# Fitting a minibinder to a bacterial ABC transporter domain

The binder covers a patch of helices and loops on a bacterial ABC transporter domain-containing protein, where hydrophobic side chains lie among charged ones. All structures and binding effects here are a model's predictions, not measurements.

Target: MIAQVDNLGHRFDQGWLFRHVAFDLNSGDRLLIQGRNGSGKSTLLKCLVGLMIPREGTFVVPEAIGYAALDQNLYPALNAIEHLELSADLRNCDPKSEALLTQVGLADQANKPCRTFSTGMRSRLKIALALQQNPSLLILDEPTAALDQSGRDLINSIMEVFPGAVIYASNDEADARWATHALTL

Starting minibinder, 68 residues: MNIDEVFEVFFPDLRDNLKDQIEEYLKEKGIKKNIDEFSLEELLELGKEIIKKKVKKKLKKRKKKKKQ

This is the structural model for those sequences.
Amino acid sequence: MIAQVDNLGHRFDQGWLFRHVAFDLNSGDRLLIQGRNGSGKSTLLKCLVGLMIPREGTFVVPEAIGYAALDQNLYPALNAIEHLELSADLRNCDPKSEALLTQVGLADQANKPCRTFSTGMRSRLKIALALQQNPSLLILDEPTAALDQSGRDLINSIMEVFPGAVIYASNDEADARWATHALTL
Amino acid sequence: MNIDEVFEVFFPDLRDNLKDQIEEYLKEKGIKKNIDEFSLEELLELGKEIIKKKVKKKLKKRKKKKKQ
């Protein structure tokens, strides 16, 4: 059992965004979260990573979670190595900078400030940061939305070989190919 | 982009990974309040301040090294 979610719901002043979300995940599971923009996919993921408190329900997730989202921003003046070192310092773990940057295809740009990165390069660094702590759970918000084919191949490789569980939100119909389970909000 | 907007890259397990650093920060500030008495919003803001300080320190070190 990697994750367990029971009766999860979240509400804003104008009403419920989602309710009665429930699922269990084991190693190897790939849970696809579907729904229109504004249906609460990102909010659900933020609840699970601890950035928001849900209005109702309970969940159990691992201590270490890898989280990557398209709307995250990087520090523009820091380079990729500096991001990984800062993250490792905050998490008290091995930065693994060279191995992670090789894995995500950023080794040649490791010392360039992130202000010079393309959207695809930023997404690759976010994936490296998400993998750094060797998590048993990855939570990926629209992981393919801004990627070219080589970036989509990276996500495909992760979906094929990552030993833990993955929760991912996507509206791209092609991304359903990875799912072992799906949930529509 | 300001530092507050990039916080989420480093956050997902704040309570477990930053707890000691938040407690140290509170001690430095002379705040006697127990970490368990803080709301999630308050803990997120404390985490942002800690990260902001570390980013500034990295940038300051880089500038000193370049000038030598």
């Amino acid at each position: 059992m990697i994750a367990q979610v029971d009766n999860l719901g979240h509400r804003f002043d104008q009403g419920w965004l989602f309710r009665h979300v429930a699922f269990d995940l084991n190693s190897g599971d790939r849970l696809l979260i579907q729904g229109r923009n504004g249906s609460g996919k990102s909010t659900l993921l933020k609840c699970l990573v601890g950035l928001m408190i849900p209005r109702e329900g309970t969940f159990v997730v691992p201590e270490a979670i890898g989280y990557a989202a398209l709307d995250q921003n990087l520090y523009p003046a820091l380079n990729a190595i500096e991001h990984l070192e800062l993250s490792a310092d905050l998490r008290n773990c091995d930065p693994k900078s060279e191995a992670l940057l090789t894995q995500v295809g950023l080794a040649d740009q490791a010392n360039k400030p992130c202000r010079t990165f393309s959207t695809g390069m930023r997404s690759r660094l976010k994936i490296a940061l998400a993998l750094q702590q060797n998590p048993s759970l990855l939570i990926l918000d629209e992981p393919t939305a801004a990627l070219d084919q080589s970036g989509r191949d990276l996500i495909n490789s992760i979906m094929e070989v990552f030993p833990g569980a993955v929760i991912y939100a996507s509206n791209d119909e092609a991304d359903a190919r990875w799912a072992t389970h799906a949930l529509t909000l | 982009m300001n530092i507050d907007e990039v916080f989420e890259v480093f956050f997902p397990d704040l309570r477990d990974n930053l707890k000691d650093q938040i407690e140290e920060y509170l001690k430095e500030k002379g705040i006697k309040k127990n970490i368990d008495e803080f709301s999630l919003e308050e803990l997120l803001e404390l985490g942002k301040e800690i990260i902001k300080k570390k980013v500034k320190k990295k940038l300051k070190k880089r500038k000193k090294k370049k000038k030598q």

Every swap is in the binder, and each variant is built from and compared with the best design so far.

## 1. M1W+V55F

Problem: What is the expected binding outcome of M1W+V55F?

Solution: Probably diminished binding. At the binder's tip, M1 grazes target P76, whereas W1 rests on target Y75. In helix 3, F55 keeps valine's partners, target Y75 and L78, but binder L59 loses touch with L78. The larger rings may crowd this patch. Neither swap is kept.

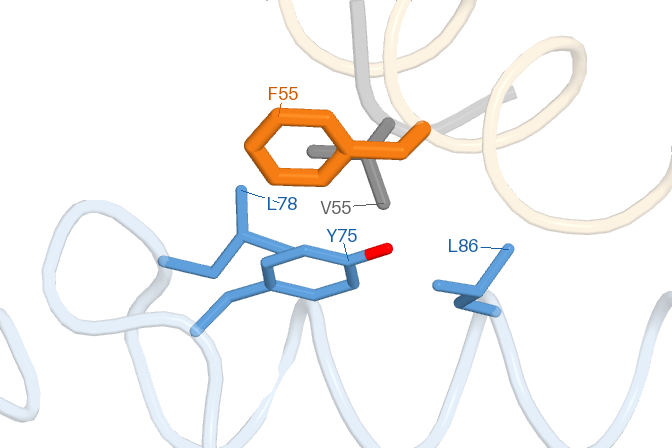
V55F beside target Y75, L78 and L86, with the old side chain gray, the new one orange and target residues blue. Only one of the repeated predictions is pictured each time, with dashes for its possible hydrogen bonds; some don't hold up in repeat predictions, and the text doesn't count them.

## 2. Q21K+R62A

Problem: If the best design so far acquires Q21K+R62A, which way would binding move?

Solution: Sharply downward, most likely. Q21, in helix 2, hydrogen-bonds to the backbone of target L90. R62, in helix 3, bonds to target A77's backbone and forms a salt bridge with target E82. Alanine can do neither, a plausible cost, but the variant's placement is too uncertain to tell. Both swaps are dropped.

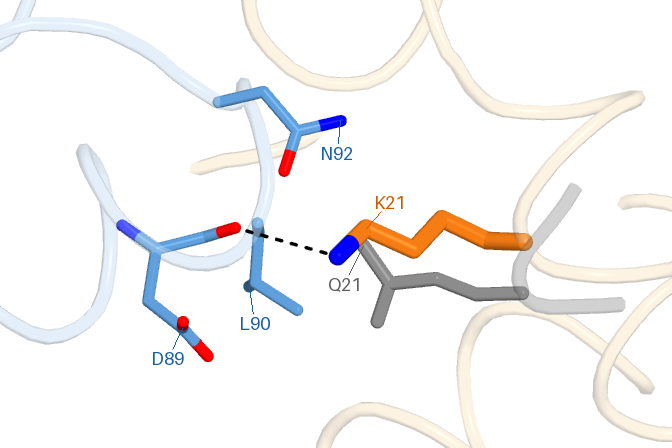
Q21K near target D89, L90 and N92.

## 3. D16N+R62K

Problem: Would D16N+R62K hurt the binder's grip?

Solution: No, predicted binding holds about steady. In helix 1, N16 still lies against target E63, without aspartate's like charge. K62 preserves arginine's links to target A77 and E82, so either long, positive side chain seems to serve. The starting design stays.

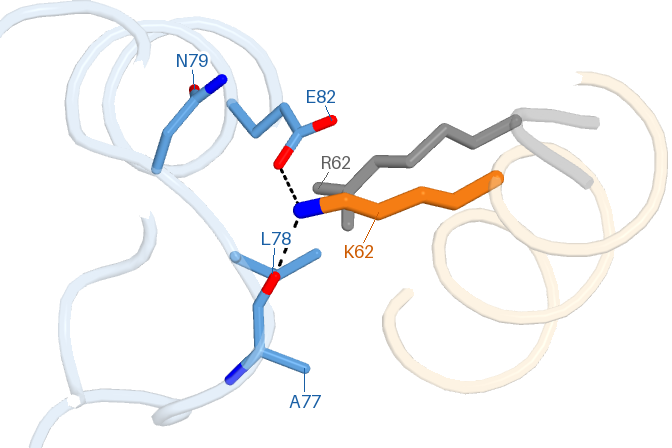
R62K with target A77, L78, N79 and E82.

## 4. N17W+R62L

Problem: Should N17W+R62L be avoided?

Solution: Yes, predicted binding drops steeply. N17, in a binder loop, only brushes target L90 and R91, and tryptophan adds considerable bulk there. Leucine at 62 cannot form arginine's hydrogen bond or salt bridge. The model finds no reliable placement, so either swap could be responsible. Neither is kept.

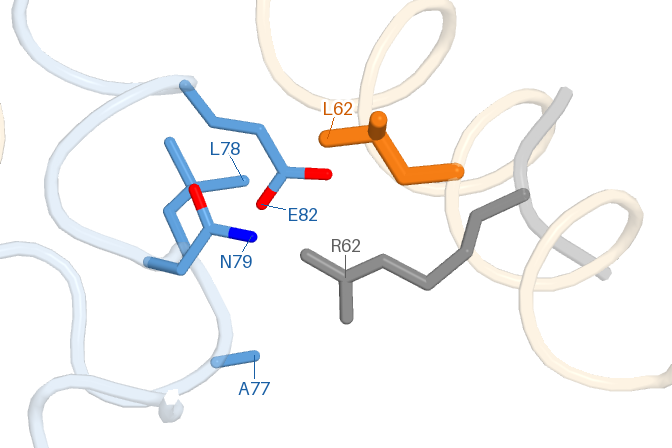
R62L, laid onto the earlier design's pose, near target A77, L78, N79 and E82.

## 5. N17W+Q21S

Problem: Does the N17W+Q21S variant bind more or less avidly than the best design so far?

Solution: Less avidly, by prediction. Both binder positions lie near target L90. Serine may be too short to reach its backbone as Q21 does, and tryptophan may not fit. R62 is intact, so this loss has another source, although the docking is too uncertain to identify it. Both swaps are discarded.

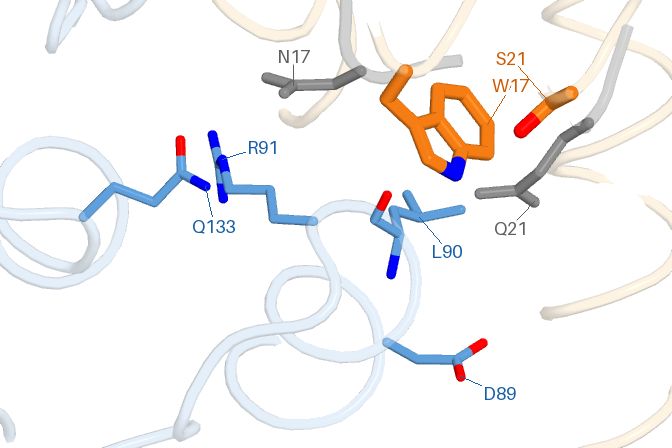
N17W+Q21S near target D89, L90, R91 and Q133.

## 6. D13A+D16V

Problem: Could D13A+D16V weaken the interaction?

Solution: Unlikely; it is predicted to strengthen it greatly. In helix 1, D13 gives up a salt bridge with target R91, and A13 nestles against target S87, L90 and R91. V16 only skims target E63 and its surroundings, without aspartate's repelling charge. Binder N17 gains a hydrogen bond to target R91's backbone.

Removing that repulsion with D16N brought no gain alongside R62K, so the snug alanine may matter more, though neither swap is tested alone. This becomes the best design so far.

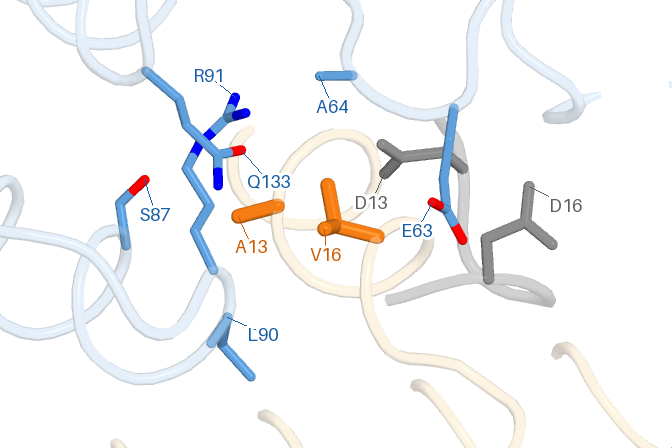
D13A+D16V, with the old binder laid onto the new pose, among target E63, A64, S87, L90, R91 and Q133.

## 7. E8Q+R15L

Problem: What is the expected binding outcome of E8Q+R15L?

Solution: Probably much diminished binding. Both swaps are in helix 1. Q8 retains contact with target L51 and Q72 and escapes the like charge of target D71, but loses the salt bridge to target K46. R15 hydrogen-bonds to the backbones of target V49, P62 and E63, while L15 merely grazes V49. These lost polar anchors plausibly explain the drop. Neither swap is kept.

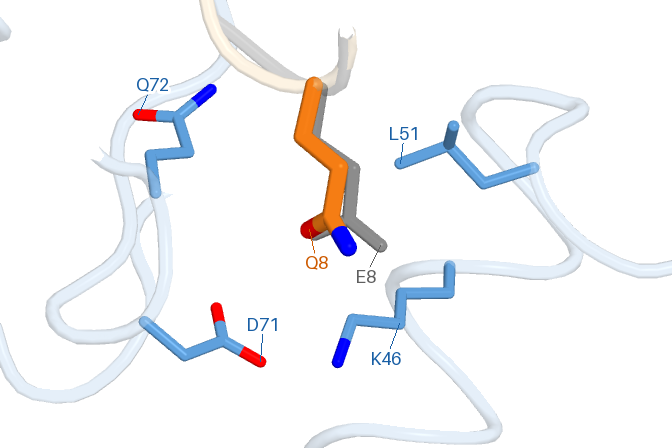
E8Q with target K46, L51, D71 and Q72.

## 8. Q21N+V55I

Problem: Suppose the best design so far acquires Q21N+V55I: where does binding go?

Solution: Upward, most likely. Q21 by now scarcely reaches target D89 and L90, whereas the shorter N21 hydrogen-bonds to L90's backbone. V55 sits on target Y75 and L86, and isoleucine's extra carbon reaches target L78 too. Either improvement in fit could contribute. Both swaps are carried forward.

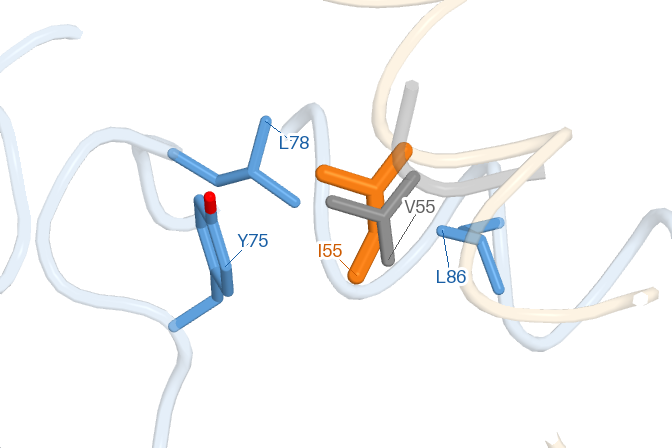
V55I against target Y75, L78 and L86.

## 9. F11Y+K58I

Problem: Would F11Y+K58I loosen the binder's hold?

Solution: No, modelled binding stays about level. In helix 1, Y11 covers target V49, G50 and L51 as phenylalanine does, adding a hydrogen bond to G50's backbone. In helix 3, I58 trades lysine's salt bridge with target E85 for packing against target L78 and E82. The changes may offset each other, or each matter little. Neither is adopted.

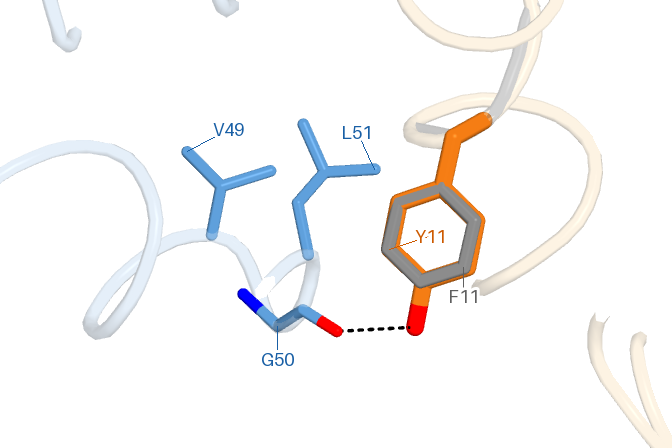
F11Y beside target V49, G50 and L51.

## 10. F11E+K54I

Problem: Is F11E+K54I a combination to avoid?

Solution: Yes, predicted binding falls sharply. Of the ring's three target partners, E11 keeps only L51, putting charge on a largely nonpolar patch. In helix 3, I54 keeps target L86 but loses lysine's contact with target L90 and its salt bridge to target D89. Binder R15 also loses two hydrogen bonds, suggesting that the disturbance spreads. Both swaps are dropped.

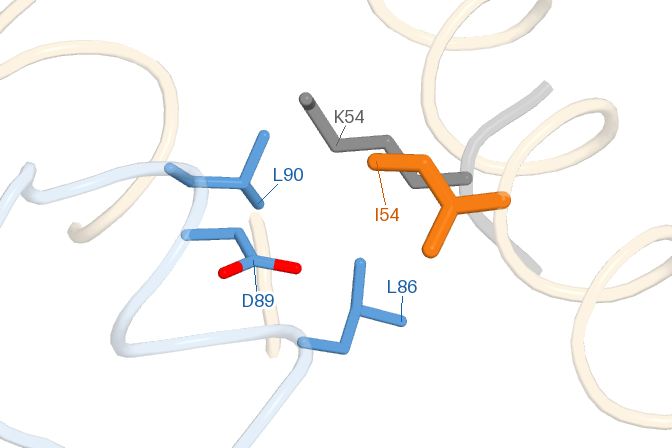
K54I near target L86, D89 and L90.

## 11. V9L+K56E

Problem: Does the V9L+K56E variant bind more or less avidly than the best design so far?

Solution: About equally avidly, the model predicts. In helix 1, L9 keeps valine's contact with target Q72 and extends to target L74 and L129. Position 56, in helix 3, has no lasting target contact with either charge. The added contacts bring no evident benefit, and neither swap is kept.

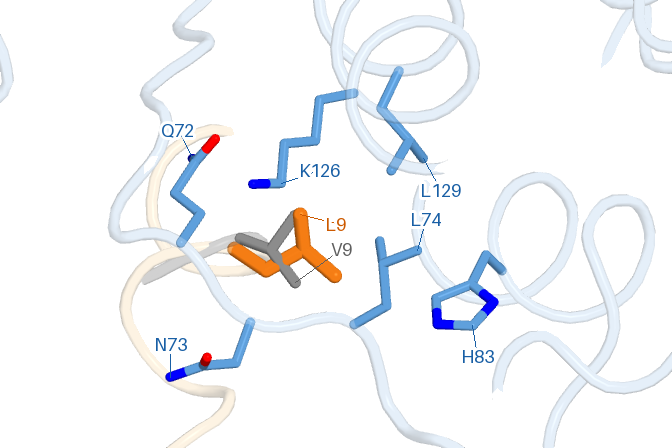
V9L among target Q72, N73, L74, H83, K126 and L129.

## 12. F7A+N17V

Problem: Could F7A+N17V weaken the interaction?

Solution: Yes, it likely weakens it greatly. F7, in helix 1, leans on target L51, which alanine no longer reaches. V17 touches target L90 but loses asparagine's hydrogen bonds to the L90 and R91 backbones. Binder E5, V6 and V9 also lose contacts, so helix 1 may be seated less well. Both swaps are discarded.

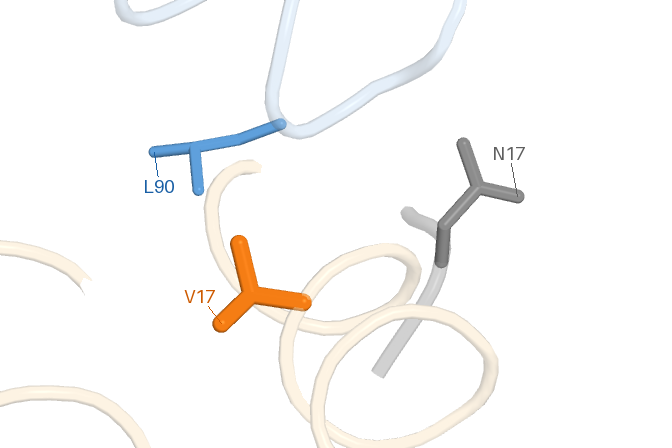
N17V beside target L90, with the old binder laid onto the new pose.

## 13. V9Y+I55R

Problem: What binding outcome is expected from V9Y+I55R?

Solution: Probably far weaker binding. Tyrosine may be too large for V9's place beside target Q72, and arginine brings charge to I55's hydrophobic seat on target Y75, L78 and L86. With no dependable arrangement of the complex, both explanations remain guesses. Neither swap is kept.

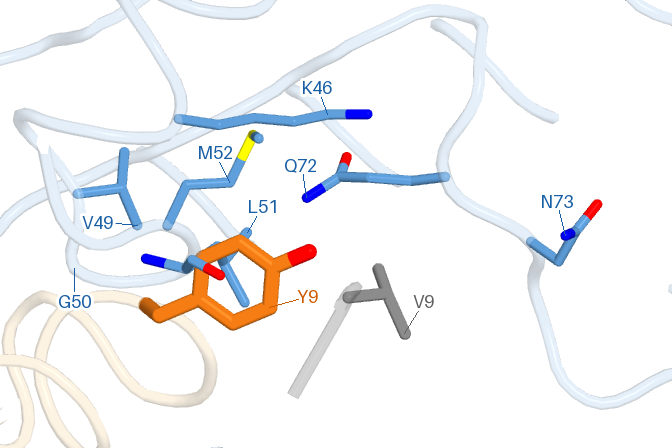
V9Y, laid onto the earlier design's pose, near target K46, L51, Q72 and N73.

## 14. L14Q+L59K

Problem: If the best design so far acquires L14Q+L59K, which way would binding move?

Solution: Steeply downward, most likely. L14, in helix 1, hardly touches target L90, while L59, in helix 3, rests on target L78. Polar replacements could spoil that packing or the binder's own fold, but the model cannot place this variant with confidence. Both swaps are dropped.

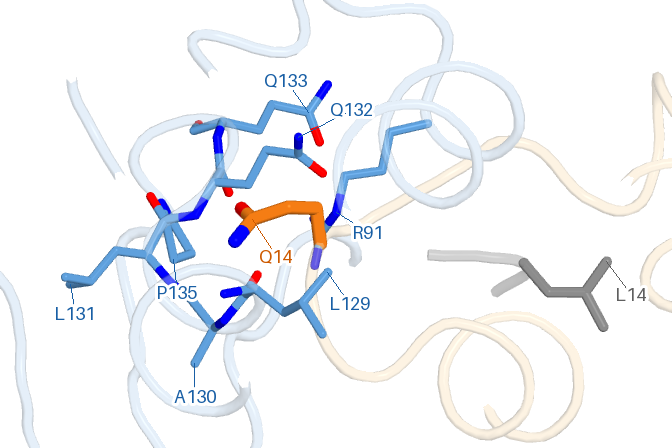
L14Q, laid onto the earlier design's pose, near target R91, L129 and Q133.

## 15. A13D+V16G

Problem: Would A13D+V16G hurt the binder's grip?

Solution: Yes, predicted binding weakens greatly. D13 leaves alanine's site at target S87, L90 and R91 and meets target A64 instead. G16 loses valine's contact with A64 and only brushes target E63. Binder F11 comes away from target V49, G50 and L51. Helix 1 appears to shift, perhaps displaced by aspartate or loosened by flexible glycine. Neither swap is kept.

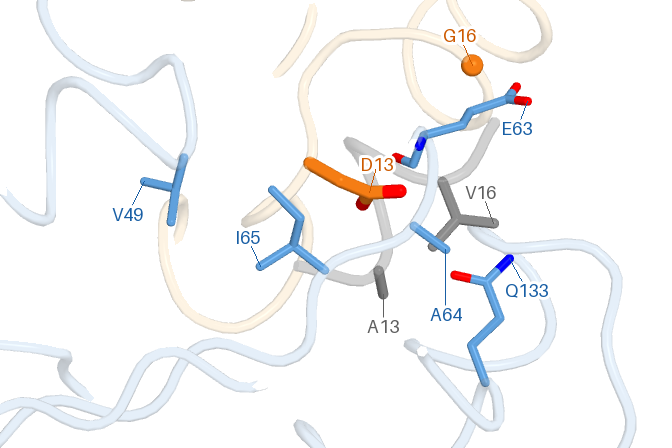
A13D+V16G, with the old binder laid onto the new pose, near target V49, E63, A64, I65 and Q133.

## 16. A13D+I55V

Problem: Should A13D+I55V be avoided?

Solution: Yes, modelled binding drops sharply. D13 keeps alanine's neighbours, adding a hydrogen bond to target S87 and a salt bridge to target R91. V55 keeps isoleucine's partners, while binder M1 loses target Y75. These contacts do not explain so large a fall. Valine was present during the large gain in variant 6, so aspartate is the likelier cause, perhaps because shedding water from its charge costs more than the new bonds repay. Neither swap is kept.

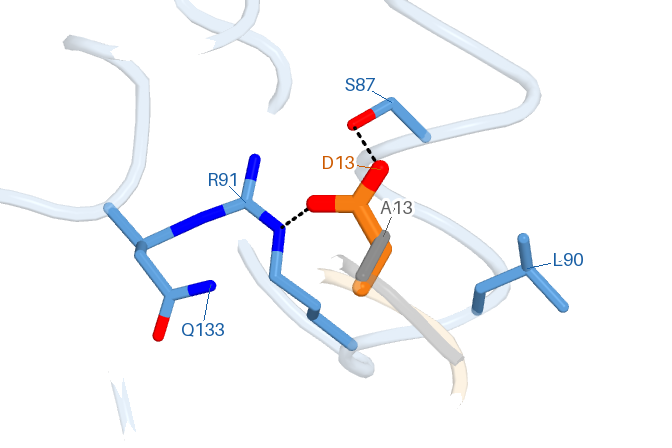
A13D with target S87, L90, R91 and Q133.

## What this target wants

The overall best is variant 8, carrying D13A+D16V+Q21N+V55I. Its interface is modelled confidently, and it is predicted to bind far better than the start.

Final sequence: MNIDEVFEVFFPALRVNLKDNIEEYLKEKGIKKNIDEFSLEELLELGKEIIKKKIKKKLKKRKKKKKQ

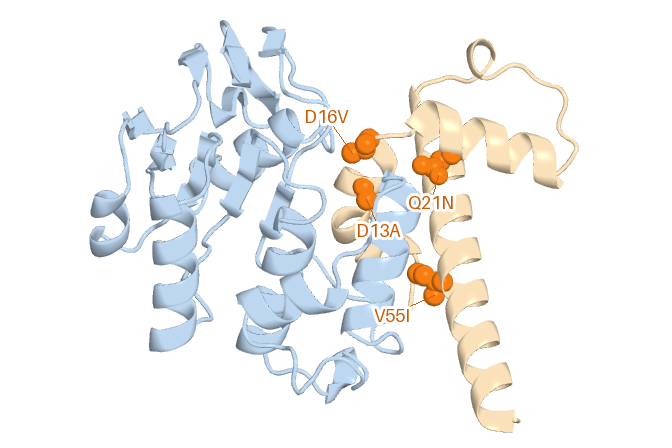
The final complex, with the target pale blue, the binder pale orange and side chains that differ from the start as orange spheres.

Swaps came in pairs, so preferences at single positions are inferences. Along helix 1, the predictions favor aromatic rings at 7 and 11 over target L51, small, uncharged alanine at 13 beside target L90 and R91, and valine at 16. Binder F10, never varied, packs against target H83, L86, S87 and L90. In helix 3, they favor medium aliphatic side chains, I55 and L59, on the patch around target L78.

They also favor keeping the binder's polar anchors: E8 to target K46, K54 to target D89, arginine or lysine at 62 to target E82, and R15, N17 and N21 to the target's backbone.

They disfavor charge at binder positions 11, 13, 55 and 59, glycine at 16, glutamine at 14, large rings at 9, 17 and 55, and nonpolar replacements for the anchors. An added salt bridge or contact does not by itself promise better predicted binding.